The target is the bacterial ubiquinone/menaquinone biosynthesis C-methylase UbiE: MSEPDTSTGHRLSNPIRGRLNAATLRAVDRYAHLLVGARKRVLFADLPDQVVEIGPGTGANLRYYRPGTRLVAIEPNVHMHGPLRAAARRHVIDLELRAGSAERIALPDACVDAVVSTLVLCTVPDPVAAVEEAWRVLRPGGRLLFLEHVRADGGYGRLQRLAARPWHWLFEGCDVRRDTERAIRDAGFTSVELQRYSMRSAFLPINPQIAGTAIR

The starting design is a 70-residue minibinder: DDDDFDSDEDYDDFINVSTFFFELMRLMIRKAGEDDDVDDDEIEEVLEMIDKYQENVLQLLDVMRELNNQ

The predicted pose of the binder on its target:
């Protein structure tokens, strides 16, 4: 027998509820930018003219892209499209929006030199498939540039385990226990260079992170 | 100026947001402790960890504020 879901979020599943959550997440994004923005500047310092971004949300990364960058944005949440277009106008980004899934990117094999993925692989239904699609659309020598939270070991891993279910519910499917580093390392890239670090934020379950580059 | 984190008012907001999320995290952990499958000692260890991380995070924000004010 299924348990009834008494969460008001599920009953209201509408654009207005999503916009209120987006405003809260925007305030949180400003805090995250304080904490990891310098790392993102380094990570994105040498991007090519065309970039594919998986799950750009409201466009927190667009400030790091050169004006005139051609951005193919894979964003299934259509409620993010308005804010994302606004961010593209502010930062002079040539935006091509796709509502499709990162697990099946509607682009040919080997057609881009850079794919960006930040703080999104925890929420995609199949992170292995998403990383494999990133590999597929990259040309040989192309780069997946990533900044993602990961499962930790030990005591921090226990914190993540205990918080996993309420976090998943509160943050619309974010799974804090994913082994995202393994998904990246197992996808067939010729090299993976990354740093492991803590974001050192109040958002404890997502503080364990990796950032780096995987080369096709 | 959506990139501007230079004022003390911005850092007060970051401290307030952080305090809210630490309380939310304690609530999540205590709620997990209502599950018979979860060890009470594990809950206490994680709550102590949250206390230590809150101190460290707030100290970091103070250091970042100080550096920004130079």
């Amino acid at each position: 027998m299924s348990e009834p879901d008494t969460s008001t979020g599920h009953r209201l599943s509408n654009p207005i509820r999503g916009r209120l959550n987006a405003a809260t997440l925007r305030a949180v994004d400003r805090y995250a930018h304080l904490l990891v923005g310098a790392r993102k500047r380094v990570l994105f310092a040498d991007l090519p003219d065309q970039v594919v971004e998986i799950g750009p949300g409201t466009g927190a990364n667009l400030r790091y892209y050169r004006p005139g960058t051609r951005l193919v944005a894979i964003e299934p949440n259509v409620h993010m499209h308005g804010p994302l277009r606004a961010a593209a106008r502010r930062h002079v980004i040539d935006l091509e929006l796709r509502a499709g899934s990162a697990e099946r990117i509607a682009l040919p094999d080997a057609c881009v030199d850079a794919v960006v993925s930040t703080l999104v692989l925890c929420t995609v239904p199949d992170p292995v498939a998403a990383v494999e699609e990133a590999w597929r659309v990259l040309r040989p020598g192309g780069r997946l540039l990533f900044l993602e939270h990961v499962r930790a070991d030990g005591g921090y891993g226990r914190l993540q385990r205990l918080a996993a279910r309420p976090w998943h519910w509160l943050f619309e499917g974010c799974d804090v226990r994913r082994d995202t580093e393994r998904a990246i390392r197992d996808a067939g890239f010729t090299s993976v260079e990354l740093q492991r670090y803590s974001m050192r934020s109040a958002f404890l379950p997502i503080n364990p992170q990796i950032a780096g580059t995987a080369i096709r | 100026d959506d990139d501007d984190f230079d004022s003390d008012e911005d850092y007060d907001d970051f401290i307030n947001v952080s305090t809210f999320f630490f309380e939310l995290m304690r609530l999540m952990i205590r709620k997990a402790g209502e599950d018979d499958d979860v060890d009470d000692d594990e809950i206490e260890e994680v709550l102590e960890m949250i206390d230590k991380y809150q101190e460290n995070v707030l100290q970091l924000l103070d250091v970042m504020r100080e550096l920004n004010n130079q």

The site on the target combines helical residues R30, Y31, H33 and L34, a largely hydrophobic stretch from G155 to F171, and a loop from R200 to P205. The binder meets it with two helices and an acidic N-terminal loop. All structures and outcomes here are computed, with effects on binding judged from models of the complex rather than measured. Each round alters the best design so far, the parent.

## Round 1: positions 5, 29 and 50

What happens when the binder takes F5Y, I29F and I50M together? Predicted affinity decreases, and the starting design remains the parent. F5 rests against target R30, H33 and L34, whereas Y5 only grazes R30. F29 adds target L159 and A163 to its contact with L162, but binder A32 loses L162. Position 50 keeps target L204. The lost packing may outweigh the added reach, though no single change can be blamed.

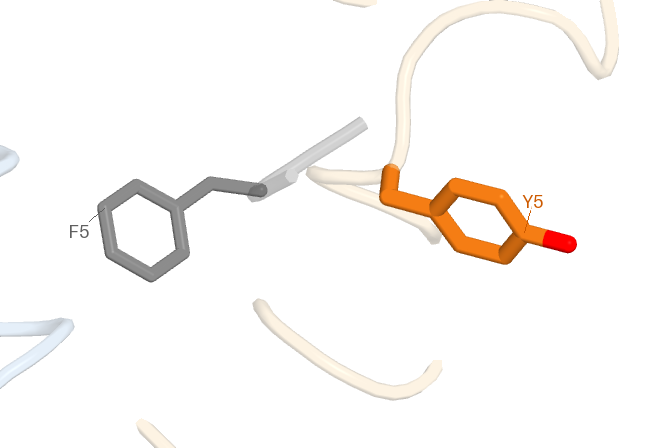
F5Y, with the old binder overlaid on the new pose, the old side chain gray and the new orange; target residues, blue in other close-ups, are too distant to draw. The close-ups each come from a single predicted structure, whose polar contacts are dashed; only those that persist from model to model count as bonds in the text.

## Round 2: position 57

How does V57W fare? It brings a large predicted loss and is dropped. Valine sits against target S201, while tryptophan reaches target Y31 and hydrogen-bonds to the backbone of R200. Binder L60 loses its own contact with that arginine. The bulky ring may disturb the fit along the target loop, but the contacts alone hardly explain so large a loss.

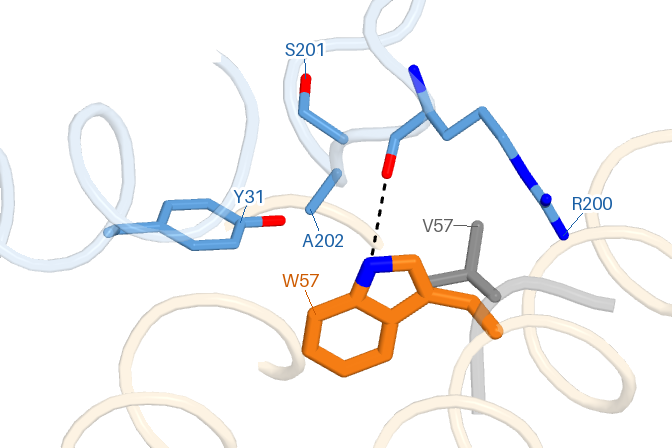
V57W beside target Y31, R200, S201 and A202.

## Round 3: positions 2, 43 and 49

What would you expect from D2F, I43L and M49R? Predicted binding is weaker, so the parent stays. D2 only brushes target R63, and F2 finds no lasting partner. L43 gives up target L162. M49 lies against target G155 and Y156, while R49 just skims G155. Binder E42 also loses its salt bridge to target R161. A positive charge near the target's arginines could contribute, as could the thinner packing.

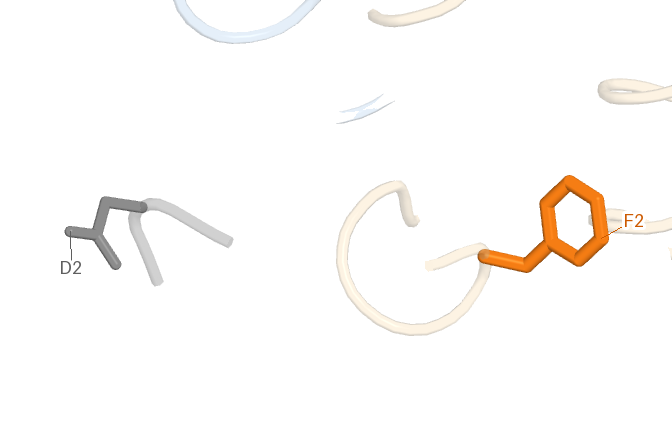
D2F, with the old binder overlaid on the new pose and no target residue near enough to draw.

## Round 4: position 14

What does F14P do? Predicted affinity falls sharply, and the change is discarded. F14 nestles among target R30, Y31 and L34; with proline, the model cannot place the binder reliably. Proline removes the aromatic surface and lacks the backbone NH that a helix uses for hydrogen bonding, so both the packing and the first helix probably suffer.

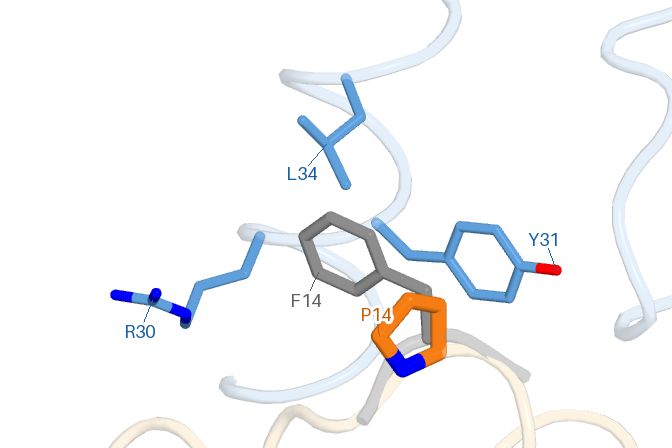
F14P with target R30, Y31 and L34.

## Round 5: position 6

And D6Y, in the binder's N-terminal loop? Predicted binding is stronger, and this design becomes the parent. D6 has no stable partner, but Y6 lies against target R30, H33 and L34 and hydrogen-bonds to the L34 backbone. It takes over this patch from binder F5, which now makes a backbone hydrogen bond to target R30.

Binder D3 also gains a backbone hydrogen bond to target H33, and binder D4 a salt bridge to target R41. Tyrosine, able both to pack and to hydrogen-bond, seems to seat the whole loop more favorably.

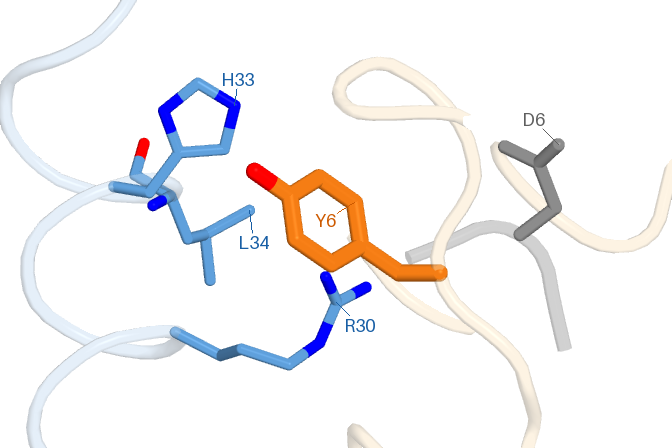
D6Y with target R30, H33 and L34.

## Round 6: positions 6, 10 and 52

Where do Y6D, D10I and K52E take us? To a large predicted loss, and none is kept. The tyrosine's contacts vanish, and I10 touches target R30 without the salt bridge that D10 makes. Position 52 has no regular partner either way. The binder shifts, and its loop loses the salt bridges to target R41 and R63. Undoing the previous gain probably explains part of this, and the other changes may add to it.

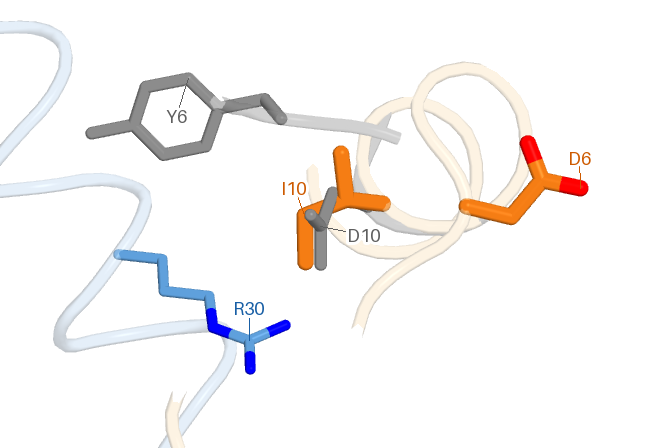
Y6D and D10I near target R30, with the old binder overlaid on the new pose.

## Round 7: positions 1, 45 and 53

What follows from D1Q, E45Q and Y53L? Predicted affinity is essentially unchanged, so the parent stands. Position 1 loses only a glancing contact with target R30. Q45 gives up the salt bridge to target R158, while L53 covers target Y156 and L204 as tyrosine does. Neither that bridge nor the ring appears essential, although new packing by binder M25 and M49 may compensate.

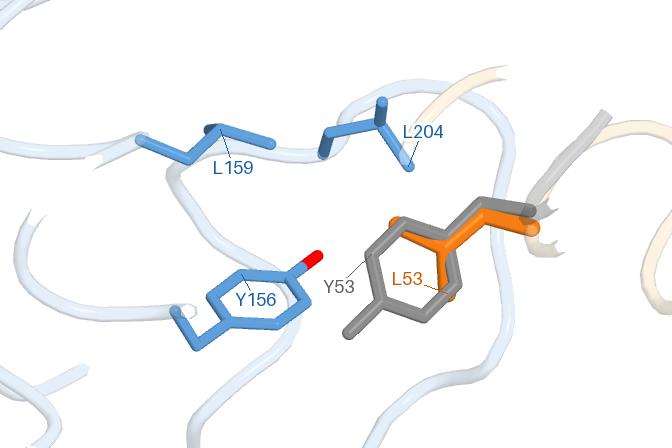
Y53L with target Y156, L159 and L204.

## Round 8: positions 28, 42 and 60

How about M28T, E42Q and L60S? Predicted affinity decreases, and all three are set aside. M28 spans target P166, W167 and L170, whereas the shorter threonine reaches A163 and P166. Q42 keeps target R158 but loses L162 and the salt bridge to R161. S60 lets go of target R200. Each change removes contacts, so the cost may be shared.

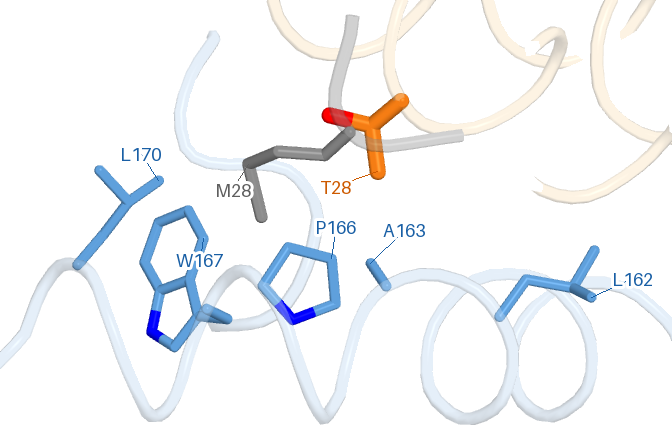
M28T among target L162, A163, P166, W167 and L170.

## Round 9: positions 18, 21 and 36

Which way do S18L, F21M and D36E move the design? Toward weaker predicted binding, leaving the parent in place. L18 trades serine's hydrogen bond to target Y31 for packing against Y31 and A202. M21 keeps target A202 and F203 and exchanges L12 for W167. Position 36 stays out of the interface. The contacts offer no clear explanation, though a rigid ring may fit position 21 better than flexible methionine.

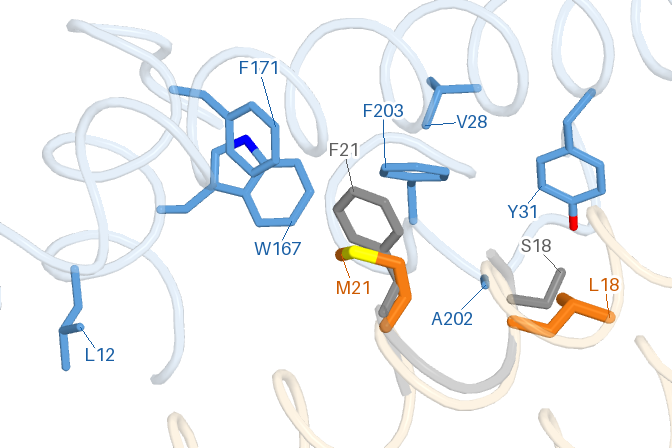
F21M and S18L with target residues including Y31, W167, A202 and F203.

## Round 10: positions 49, 53 and 62

What do you make of M49F, Y53N and D62A? They give a predicted gain, and all three enter the parent. Where M49 touches only target G155, F49 covers G155, Y156 and L159. N53 hydrogen-bonds to target Y156 instead of packing against it, and keeps L204. Binder I50 gains target L159, while position 62 has no lasting contact before or after. A larger side chain at 49 and a smaller one a helical turn away may complement each other, but their effects are not separated.

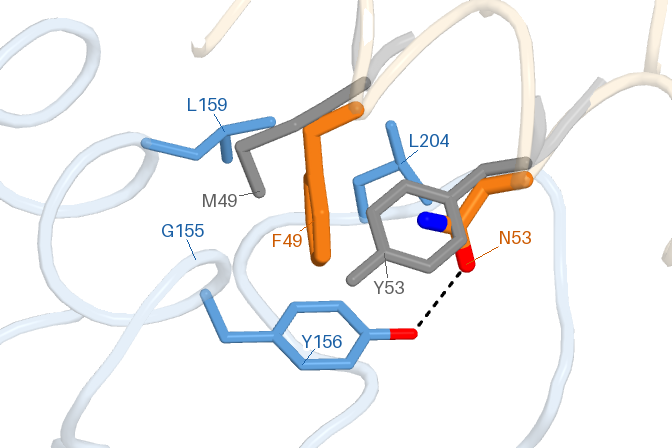
M49F and Y53N with target G155, Y156, L159 and L204.

## Round 11: position 32

What is the effect of A32V? Predicted binding holds about level, and the parent keeps alanine. Both side chains lean on target L162, and binder I29 picks up target L159. There seems to be room for two more carbons here, with little benefit.

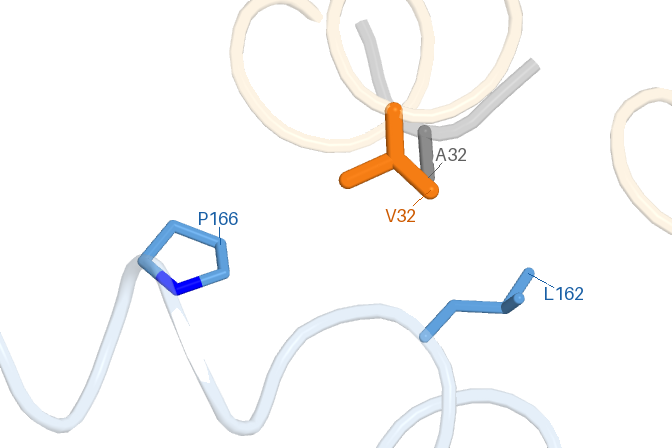
A32V beside target L162 and P166.

## Round 12: positions 14, 29 and 60

How do F14H, I29L and L60W perform together? The result is a predicted loss, so they go no further. H14 keeps target R30 and Y31 but loses L34, and position 29 still meets target L162. W60 extends beyond target R200 to L34 and L35, while binder M64 loses L34. The smaller, more polar histidine may cover its patch less well, and tryptophan may partly just displace a neighbor.

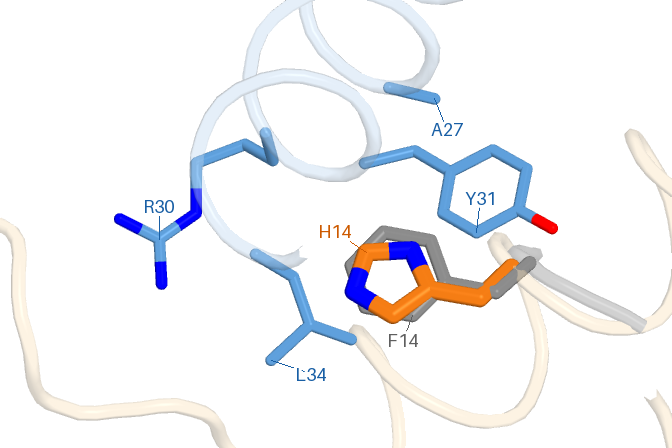
F14H with target A27, R30, Y31 and L34.

## Round 13: positions 18, 25 and 60

What comes of S18A, M25E and L60Q? Predicted affinity increases, making this the parent. M25 lies against target L159, W167 and P205; E25 touches L204 and P205 and hydrogen-bonds to the L204 backbone. A18 loses the hydrogen bond to target Y31, and Q60 only brushes target L35 and R200, where leucine presses on R200. Binder V17 gains target F203, and binder I43 regains target L162.

A carboxylate can accept a hydrogen bond from a loop's backbone NH, which may be why glutamate fits these hydrophobic surroundings. Still, the gain belongs to the three changes together.

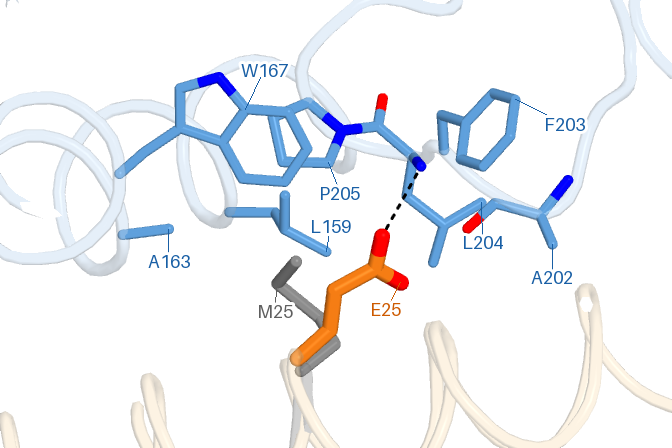
M25E with target residues including L159, W167, L204 and P205.

## Round 14: positions 45, 60 and 61

What if the binder takes E45R, Q60F and L61F? Predicted binding is far weaker, and the parent is retained. In the parent, E45 pairs with target R158, Q60 skims target L35 and R200, and L61 skims target Y31 and L34. The variant has no trustworthy placement, so its contacts cannot be read. Repulsion between arginines and crowding by two new rings are both plausible.

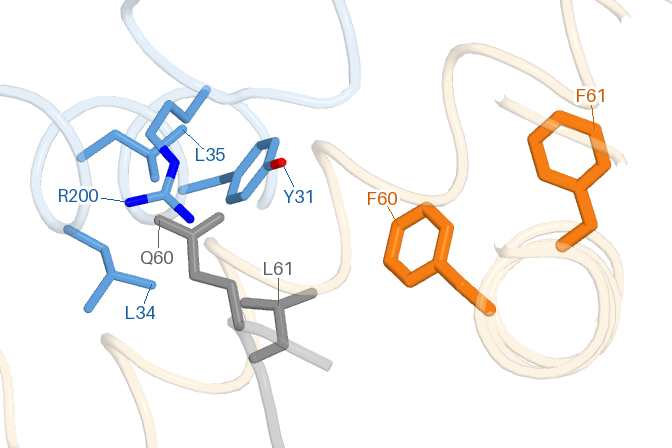
L61F and Q60F near target Y31, L34, L35 and R200, with the variant overlaid on the parent's pose.

## Round 15: position 3

How does the design respond to D3A? Predicted affinity stays about the same, and the change is not adopted. D3 makes a salt bridge to target R63 and a backbone hydrogen bond to target H33, while A3 holds no persistent contact. These interactions may be worth little at the end of a chain, where water competes for them.

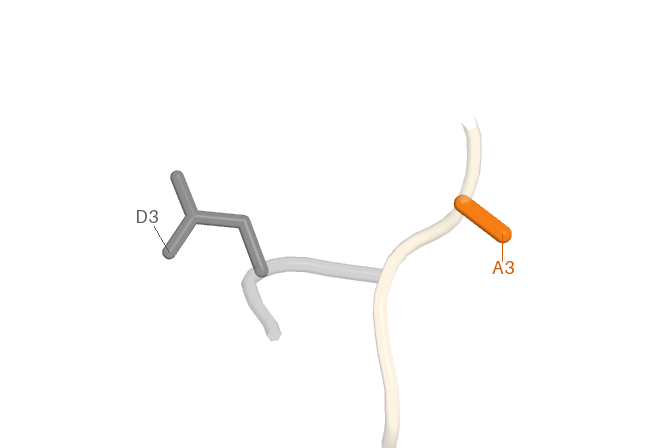
D3A, with the old binder overlaid on the new pose and no target residue near enough to draw.

## What this target wants

The best design comes from round 13 and carries D6Y, S18A, M25E, M49F, Y53N, L60Q and D62A. Its modelled interface is confident, and its predicted binding is far stronger than the starting design's.

Its sequence is: DDDDFYSDEDYDDFINVATFFFELERLMIRKAGEDDDVDDDEIEEVLEFIDKNQENVLQQLAVMRELNNQ

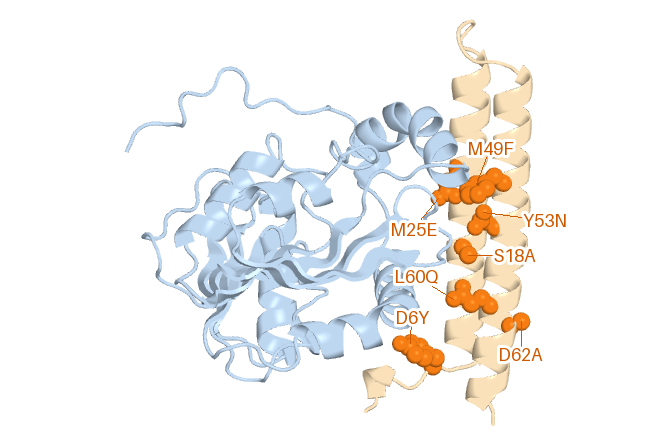
The final complex, with the target pale blue, the binder pale orange and side chains that differ from the start as orange spheres.

Around target R30, Y31 and L34, the predictions favor aromatic binder residues: tyrosine at 6, the only gain traced to a single change, and phenylalanine at 14. Binder D4 and D10 flank them with acids that pair with target R41 and R30.

Along the target's R200 to P205 loop, the favored binder offers rings at 21 and 22 and a glutamate at 25 that bonds to the backbone. Binder M28 supplies a long hydrophobic side chain for target P166 and W167, and binder I29, I43 and V46 gather around target L162. At target Y156, a ring at binder position 49 is paired with a small hydrogen-bonding residue at 53.

The predictions argue most directly against proline at binder position 14 and tryptophan at 57. With less certainty, because the changes come in groups, they disfavor arginine at 45 or 49, rings at 60 and 61, and a short side chain at 28. Salt bridges from binder positions 3 and 45 each appear dispensable, so a contact seen in a model need not add to predicted affinity.